Student: The target is a DUF2291 domain-containing protein from Halotalea alkalilenta.

Target sequence: MSTVTIKHAALLLLLVGSSGFTLVPRDEVAQAGASGQRATLDAGQLFGQNIVPYARAHAAPLTEVARAIDENFDAACQRYGRQASQAFPCSFWVHAQGSIESIDSGSRVGKAPLVDTGVEDKPVALLVGPVIPGTAVRDAFPELSYDDFGDQGAFARFSSALNDQVRAVIEARGPLEVGQQLSFNAVFSAWDGSDAAFELIPVEFDPPPATDGAAAP

Starting binder: GKKEYILSIYRDPSAYKSGDIEVPFVLVEVMIRDEDGKPLLLLSFTLVADDDITLEDLLNMTDEELAELYEKKVKKALKKNKISDDKEIVVEFV

A model of the two together, with the target as the first chain:
């Protein structure tokens, strides 16, 4: 069925793979798409100075977002989410609360299921690392677009750098314990409403209350 | 270009350190583009060591093995998003 076609991206020779995909050599050229001003951004500075305040201003209660998703995902995305284009999932900033039911310390991703979240029909878990999966922080922030990076590697590495900041937030929070009550701003991404659970990536614990009706900074 | 999808795979082997513990993972970000290079779909996967994938497997996985691992997931995502899967898929690693 699939046809394997070798496509040279540089002067490198590629061994033909046996998969249904056509493989090309990894491009290690010094100017391998490290282009545009976005590739030089400081992820830590952006996270602390722009992304966290954005989350404070735009996070909606998870209970409202969950209900809206259950009713009509596309409408929920338009009202509560950010989708850079149809090539991307919808990403949602939420304010969530709940008590830690358990902590899966054996998993490298790390999950802490929550109870008393107010979300009636779907489990809620906090992702606690050490590995933070996905790209939701990058994809939820409107000032970050693929077109500004122009290079997939730079775009992906920046998401990884933002996830390092999530890890720092979790570490700074200190030890998490079963029974602990949490209040936090978080982000998640979804393609539709069919996910079995909300798995939340925290960006700020114990956020201050919004003071001016969620005015954007 | 020809009637083909370009499947661009980014792989970033990395590790999170906590005290004396190092937790390796691989971020895999796959972008499916039409023949003109326009993004059609972005997929993100995180590979971590577990019972089915060892640390050694993660560190030594070839580009061919990575492409084979995700072929089924990519084709499922194409179908779910109503993107025809009968085109030739050209894979590049970035």
């Amino acid at each position: 069925m699939s046809t394997v076609t070798i496509k040279h991206a540089a002067l490198l020779l590629l061994l033909v793979g046996s998969s249904g995909f056509t493989l090309v050599p990894r491009d290690e050229v010094a100017q391998a798409g490290a282009s545009g001003q976005r590739a030089t951004l400081d992820a830590g500075q952006l996270f602390g100075q722009n992304i966290v305040p954005y989350a404070r201003a735009h996070a909606a209660p998870l209970t409202e977002v969950a209900r809206a998703i259950d009713e009509n995902f596309d409408a929920a995305c338009q009202r509560y989410g950010r989708q850079a284009s149809q090539a991307f999932p919808c990403s949602f900033w939420v304010h969530a609360q709940g008590s830690i039911e358990s902590i899966d310390s054996g998993s490298r991703v790390g999950k802490a299921p929550l109870v008393d979240t107010g979300v009636e029909d779907k489990p809620v878990a906090l992702l606690v690392g050490p590995v933070i999966p996905g790209t939701a922080v990058r994809d939820a922030f409107p000032e970050l677009s693929y077109d500004d990076f122009g290079d997939q590697g730079a775009f992906a590495r920046f998401s990884s750098a933002l996830n390092d900041q999530v890890r720092a937030v979790i570490e700074a929070r200190g030890p998490l314990e079963v029974g602990q009550q949490l209040s936090f701003n978080a982000v998640f991404s979804a393609w539709d409403g069919s996910d079995a659970a909300f798995e939340l990536i925290p960006v700020e614990f114990d956020p201050p209350p919004a003071t001016d009706g969620a005015a954007a900074p | 270009g020809k009637k083909e999808y370009i499947l661009s795979i980014y792989r970033d082997p990395s590790a999170y350190k906590s005290g004396d513990i190092e937790v390796p993972f691989v971020l895999v970000e796959v972008m499916i583009r039409d023949e003109d290079g326009k993004p059609l779909l972005l997929l993100s996967f995180t590979l971590v060591a577990d019972d089915d994938i060892t640390l050694e497997d993660l560190l030594n996985m070839t580009d061919e093995e990575l492409a084979e691992l995700y072929e089924k997931k990519v084709k499922k995502a194409l179908k779910k998003n109503k993107i025809s899967d009968d085109k030739e898929i050209v894979v590049e690693f970035v």

Tutor: Every structure and binding effect we discuss is predicted by computation, not measured.

Student: The first step mutates the binder's Glu29 to Asp and Asn81 to His. What is the predicted effect on binding?

Tutor: Improvement. On strand 2, the shorter Asp29 gives up a salt bridge with target Arg138 but adds a hydrogen bond to target Gln152. On helix 2, His81 rests against target Trp191, which Asn only grazed. The binder also shifts, and either mutation could be responsible. This design becomes the reference, on which we build.

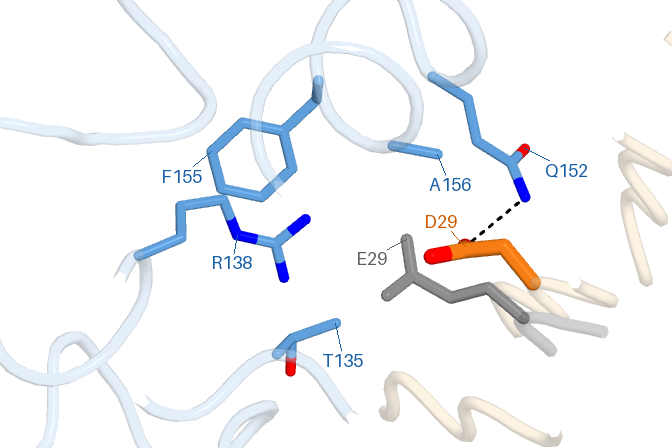
Glu29 to Asp near target Arg138, Gln152 and Ala156, with the old side chain gray, the new one orange and target residues blue. In every panel, a dashed line is a polar contact in that particular model; the text goes by what most predictions agree on, which may be fewer bonds.

Student: Would you expect Glu92 to Ile to bind less well than the reference?

Tutor: No, I would expect better binding. On strand 4, Glu hardly reached target Val24, whereas Ile nestles among the target's Val4, Val24 and Val29. A hydrocarbon side chain probably suits these valines better than a charged one. The binder moves, and its Ser8 gains a hydrogen bond to target Gln152. Ile92 joins the reference.

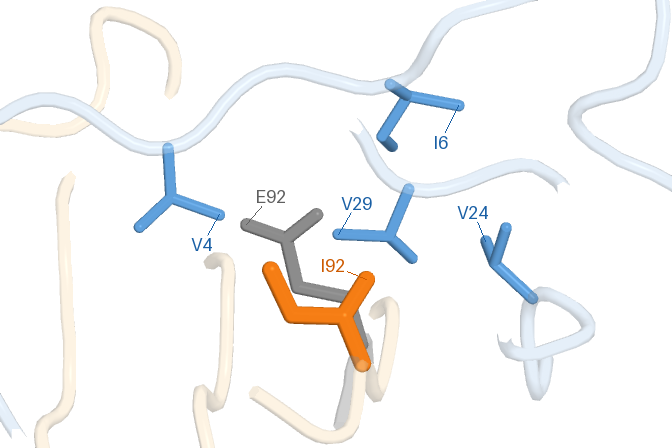
Glu92 to Ile beside target Val4, Val24 and Val29.

Student: Do Ser8 to Asn and Thr46 to Phe together improve binding or spoil it?

Tutor: They are predicted to spoil it badly. On strand 3, Phe46 keeps Thr's contact with target Pro133 and adds target Val131. But on strand 1, Asn8 retains only the backbone hydrogen bond to target Gln152, and the binder's Tyr10 and Arg33 lose hold of that glutamine too. Disrupting this network may be the cost, though neither mutation is tested alone. The reference stays.

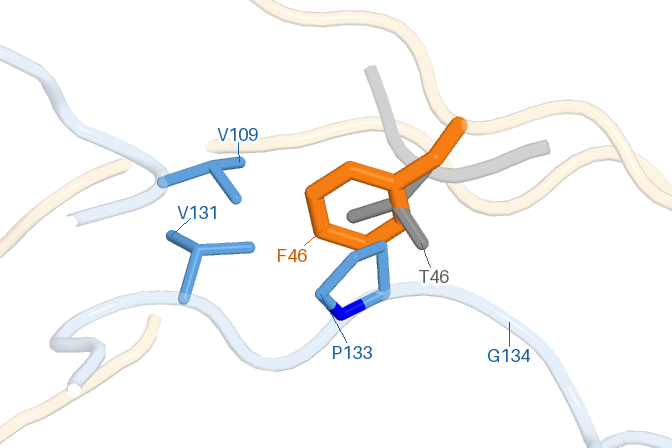
Thr46 to Phe near target Val131 and Pro133.

Student: Does Leu42 to Arg with Lys80 to Asn hurt binding?

Tutor: Yes, severely, by prediction. On strand 3, Arg42 keeps the backbone pairing with target Ala87 and the contact with target Phe88, and even hydrogen-bonds to target Thr135. However, it puts a positive charge near target Arg138. On helix 2, Asn80 forfeits Lys's salt bridge with target Asp192. Both electrostatic changes look unfavorable, and we keep neither.

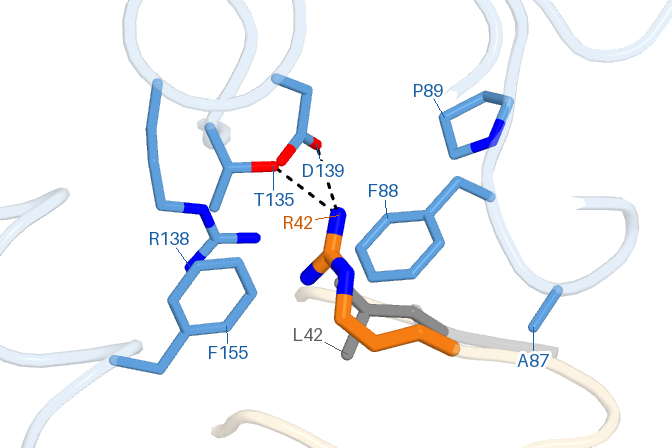
Leu42 to Arg among target Ala87, Phe88, Thr135 and Arg138.

Student: How would you sum up the prediction for Glu71 to Asp with Phe93 to Asn?

Tutor: A decline. Glu71, on helix 2, lay against target Phe21, which Asp scarcely reaches. Phe93, on strand 4, covered the target's Leu23 and Arg26, while Asn merely brushes the arginine. The binder shifts as well. Both smaller, polar side chains probably bury less surface, and both are dropped.

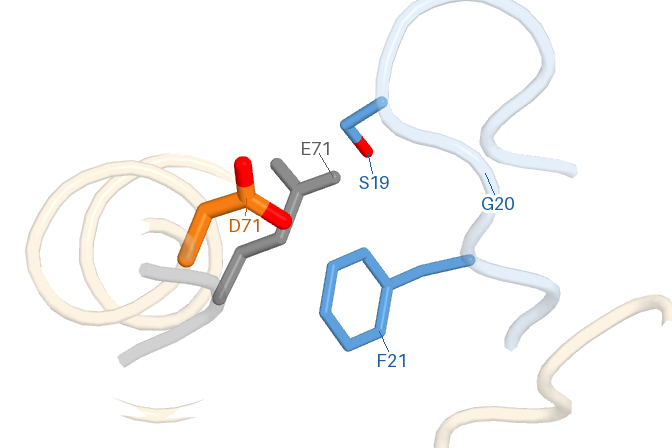
Glu71 to Asp near target Phe21.

Student: Should Glu4 to Thr with Phe93 to Arg bind less well than the reference?

Tutor: Yes, weaker binding is expected. Binder position 4, on strand 1, has no lasting target contact either way, so suspicion falls on Arg93. It leaves target Leu23 and only skims the similarly charged target Arg26. The salt bridge from binder Asp63 to that arginine disappears, as does the contact between binder Ile92 and target Val24. The reference stands.

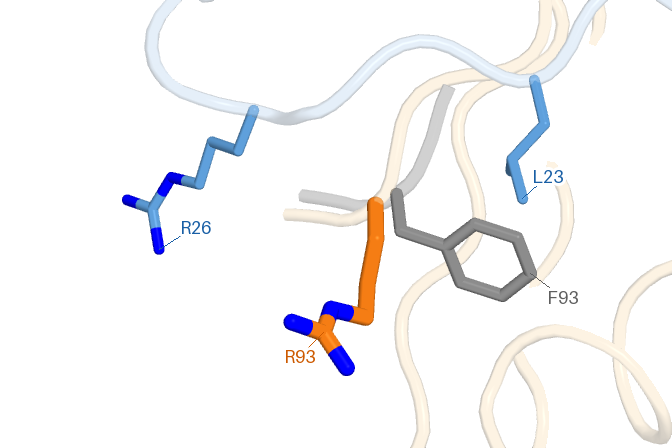
Phe93 to Arg beside target Leu23 and Arg26.

Student: Which way does binding go with His81 to Trp and Val90 to Trp?

Tutor: Sharply down, the prediction says. Trp81 meets target Trp191 as His did. On strand 4, Trp90 lies against the target's Thr22 and Val24, which Val only grazed. These contacts don't explain the loss, though two bulky rings may be hard to accommodate. Neither is kept.

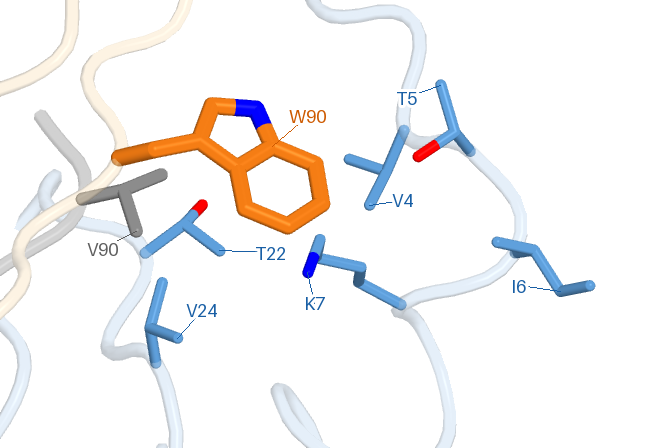
Val90 to Trp near target Thr22 and Val24.

Student: Is binding harmed by Asp29 to Ile with Val94 to Asn?

Tutor: Yes, the predicted harm is large, and no reliable bound arrangement emerges, so I can't describe new contacts. In the reference, Asp29 hydrogen-bonds to target Gln152, and the binder's terminal Val94 touches the target's Gln31 and Gln152. Ile's side chain cannot hydrogen-bond, which may matter, but the two effects can't be separated. We discard both.

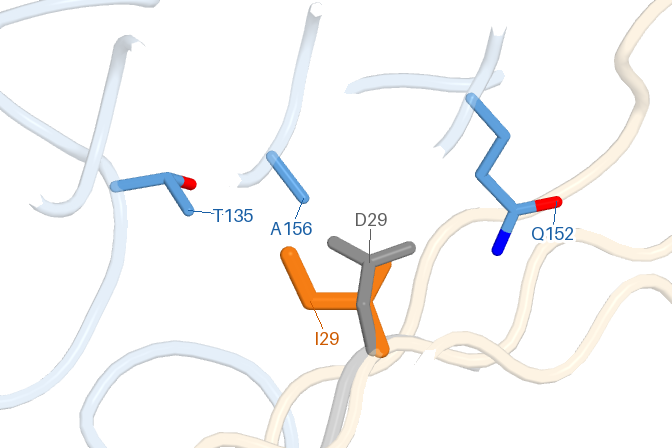
Asp29 to Ile near target Gln152 and Ala156.

Student: What is the forecast for Leu42 to Met with Glu71 to Leu?

Tutor: Improvement. Met42 preserves Leu's contacts with the target's Ala87 and Phe88 and also reaches target Phe155, without the charge Arg brought. Leu71 sits against target Phe21 as Glu did, but offers the ring a wholly nonpolar side chain. Either or both may help, and both enter the reference.

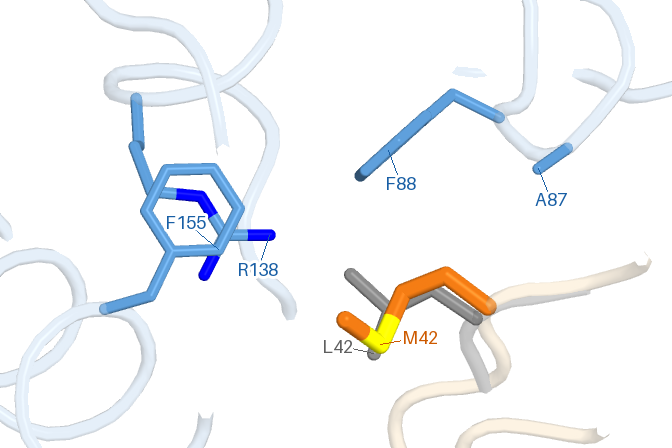
Leu42 to Met beside target Ala87, Phe88 and Phe155.

Student: Would you anticipate weaker binding from Val23 to Ile with Ala77 to Leu?

Tutor: Yes, the prediction is weaker. On strand 2, Val23 touches the target's Arg108, Pro130 and Val131, and the larger Ile loses Val131. Binder position 77, on helix 2, makes no stable target contact as Ala or Leu. Ile may fit less well, or Leu may disturb the binder itself. The reference is unchanged.

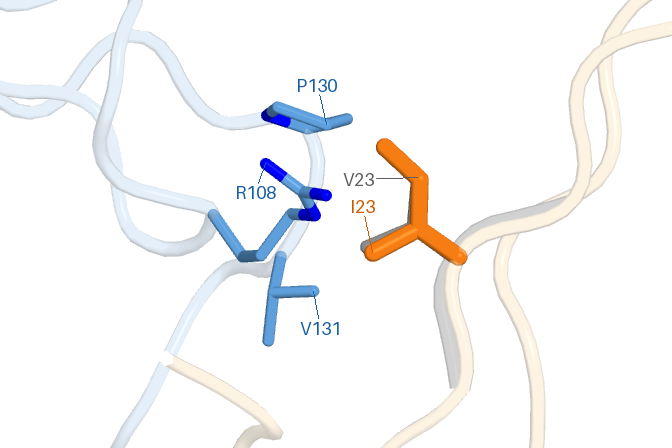
Val23 to Ile near target Arg108, Pro130 and Val131.

Student: Does Asp12 to Leu with Phe93 to Glu tend to help or spoil binding?

Tutor: In the prediction, it spoils it. On strand 1, Leu12 leans on target Arg157, which Asp hardly met. Glu93 forms a salt bridge with target Arg26 but abandons target Leu23, and the binder shifts. The charge pair may not make up for the ring's lost packing. We carry neither forward.

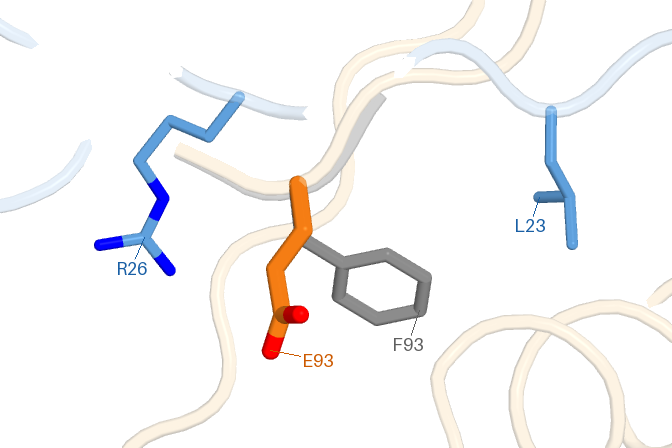
Phe93 to Glu beside target Leu23 and Arg26.

Student: Does Leu40 to Arg with Phe93 to Glu hurt?

Tutor: Yes, predicted binding falls greatly, and the binder has no dependable placement. Leu40, on strand 3, had only slight contact with the target's Gln86 and Ala87, while Phe93 covered the target's Leu23 and Arg26. Losing that ring again is a plausible cause, and Arg40 may add to it. The reference holds.

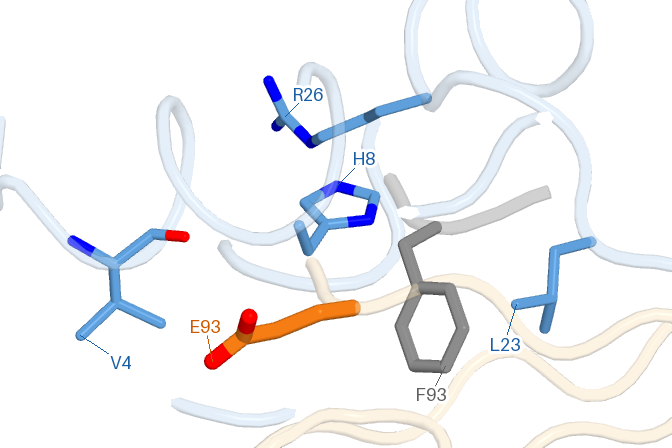
Phe93 to Glu, with target Leu23 and Arg26 drawn.

Student: Briefly, what change is predicted for Phe25 to Tyr with Val91 to Ile?

Tutor: Essentially none. On strand 2, Tyr25 meets target Val131 as Phe did. On strand 4, Ile91 keeps Val's contacts with the target's Phe21 and Leu23 and its backbone hydrogen bonds to the target's Thr22 and Val24. Binder Arg11 no longer sits near the like charge of target Arg26, without evident benefit. We stay with the reference.

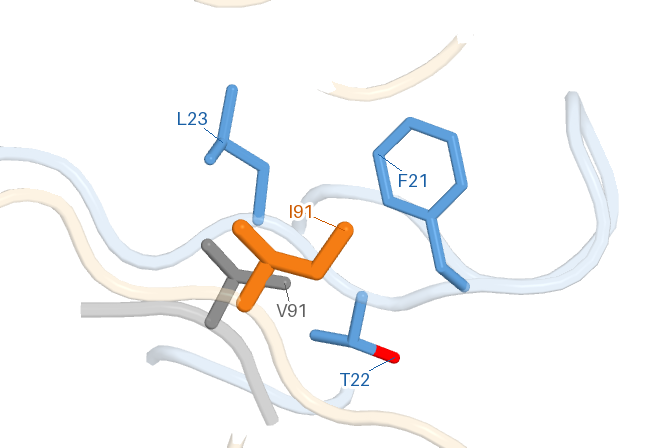
Val91 to Ile beside target Phe21, Thr22 and Leu23.

Student: Would you expect Tyr10 to Asn with Phe93 to Glu to fall below the reference?

Tutor: Yes, much weaker binding is expected. On strand 1, Tyr10 lies along the target's Gly153, Ala156 and Arg157, hydrogen-bonding to the arginine, while Asn retains only Gly153. Glu93 loses target Leu23 and just brushes the target's Val24 and Arg26. Binder Asp63 also loses its salt bridge. This step alone can't apportion the damage, and neither mutation stays.

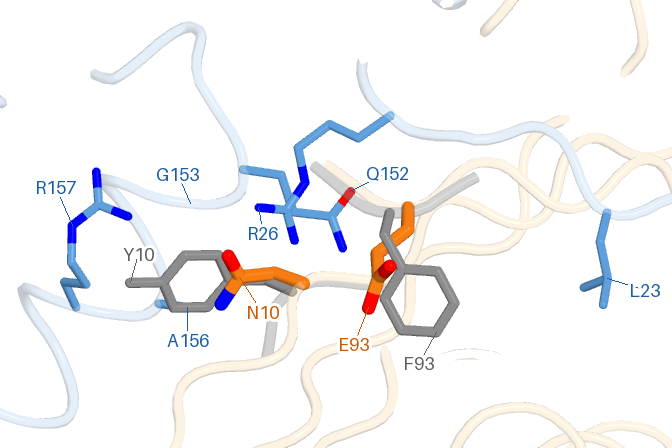
Tyr10 to Asn and Phe93 to Glu, with target Leu23, Arg26, Gly153, Ala156 and Arg157.

Student: Does Tyr10 to Asn alone improve or spoil binding?

Tutor: It seems to do neither in the prediction. Asn10 again touches only target Gly153, so Tyr's extra contacts appear dispensable. That points to Glu93, alone or in combination, as the trouble in the previous step. With nothing gained, Tyr10 remains.

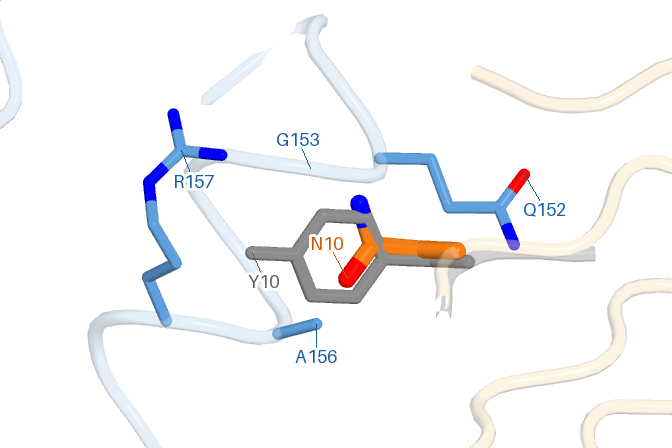
Tyr10 to Asn near target Gly153, Ala156 and Arg157.

Student: Does Phe25 to Tyr by itself hurt binding?

Tutor: No, predicted binding is essentially unchanged. Either ring rests on target Val131, and the hydroxyl finds no new target partner. This suggests that Val91 to Ile was also near neutral in the earlier pair. Phe25 stays.

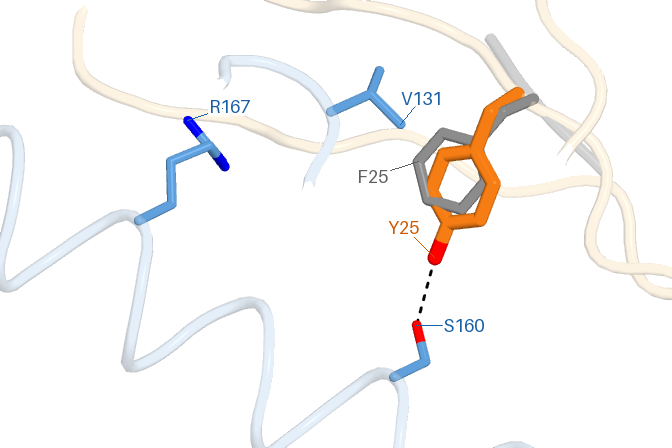
Phe25 to Tyr near target Val131.

Student: Which design is best overall?

Tutor: The reference carrying Glu29 to Asp, Leu42 to Met, Glu71 to Leu, Asn81 to His and Glu92 to Ile. It is predicted to bind far better than the start, with a confidently modelled interface.

Final binder: GKKEYILSIYRDPSAYKSGDIEVPFVLVDVMIRDEDGKPLLMLSFTLVADDDITLEDLLNMTDEELAELYLKKVKKALKKHKISDDKEIVVIFV

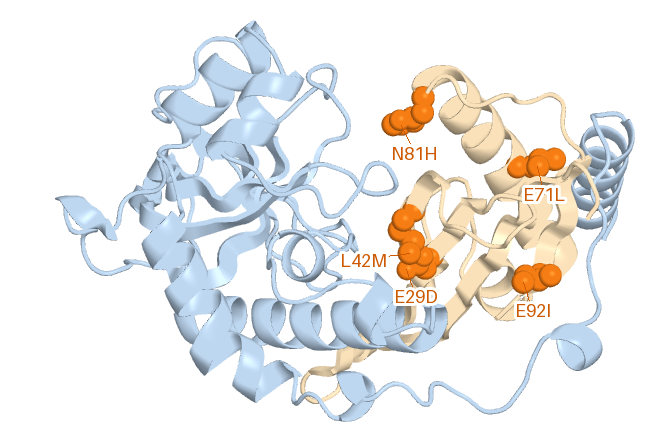
The whole final complex, with the target pale blue, the binder pale orange and side chains that differ from the start as orange spheres.

Student: What does this target want from a binder?

Tutor: The predictions favor a strand that pairs, through binder Ile89 and Val91, with the backbone of the target's Thr22 and Val24, surrounded by nonpolar side chains. On the binder, Ile92 meets the target's valines, Leu71 its Phe21, and Phe93 its Leu23 and Arg26. Every design replacing Phe93 with a polar or charged residue is predicted to bind worse, although each carries a second mutation.

Elsewhere, they favor uncharged Met42 against the target's Phe88 and Phe155, His81 against target Trp191, and small hydrogen-bonding Ser8 and Asp29 at target Gln152. The salt bridges from binder Asp63 to target Arg26 and from binder Lys80 to target Asp192 seem worth preserving. Binder position 10 tolerates Asn, and positions 25 and 91 accept similar side chains.

They argue against positive charge near the target's Arg26 or Arg138, disturbing the bonds around its Gln152, and adding bulk just to gain contact. Most of these preferences come from paired mutations, so they remain inferences, and the clearest single gain is nonpolar Ile92.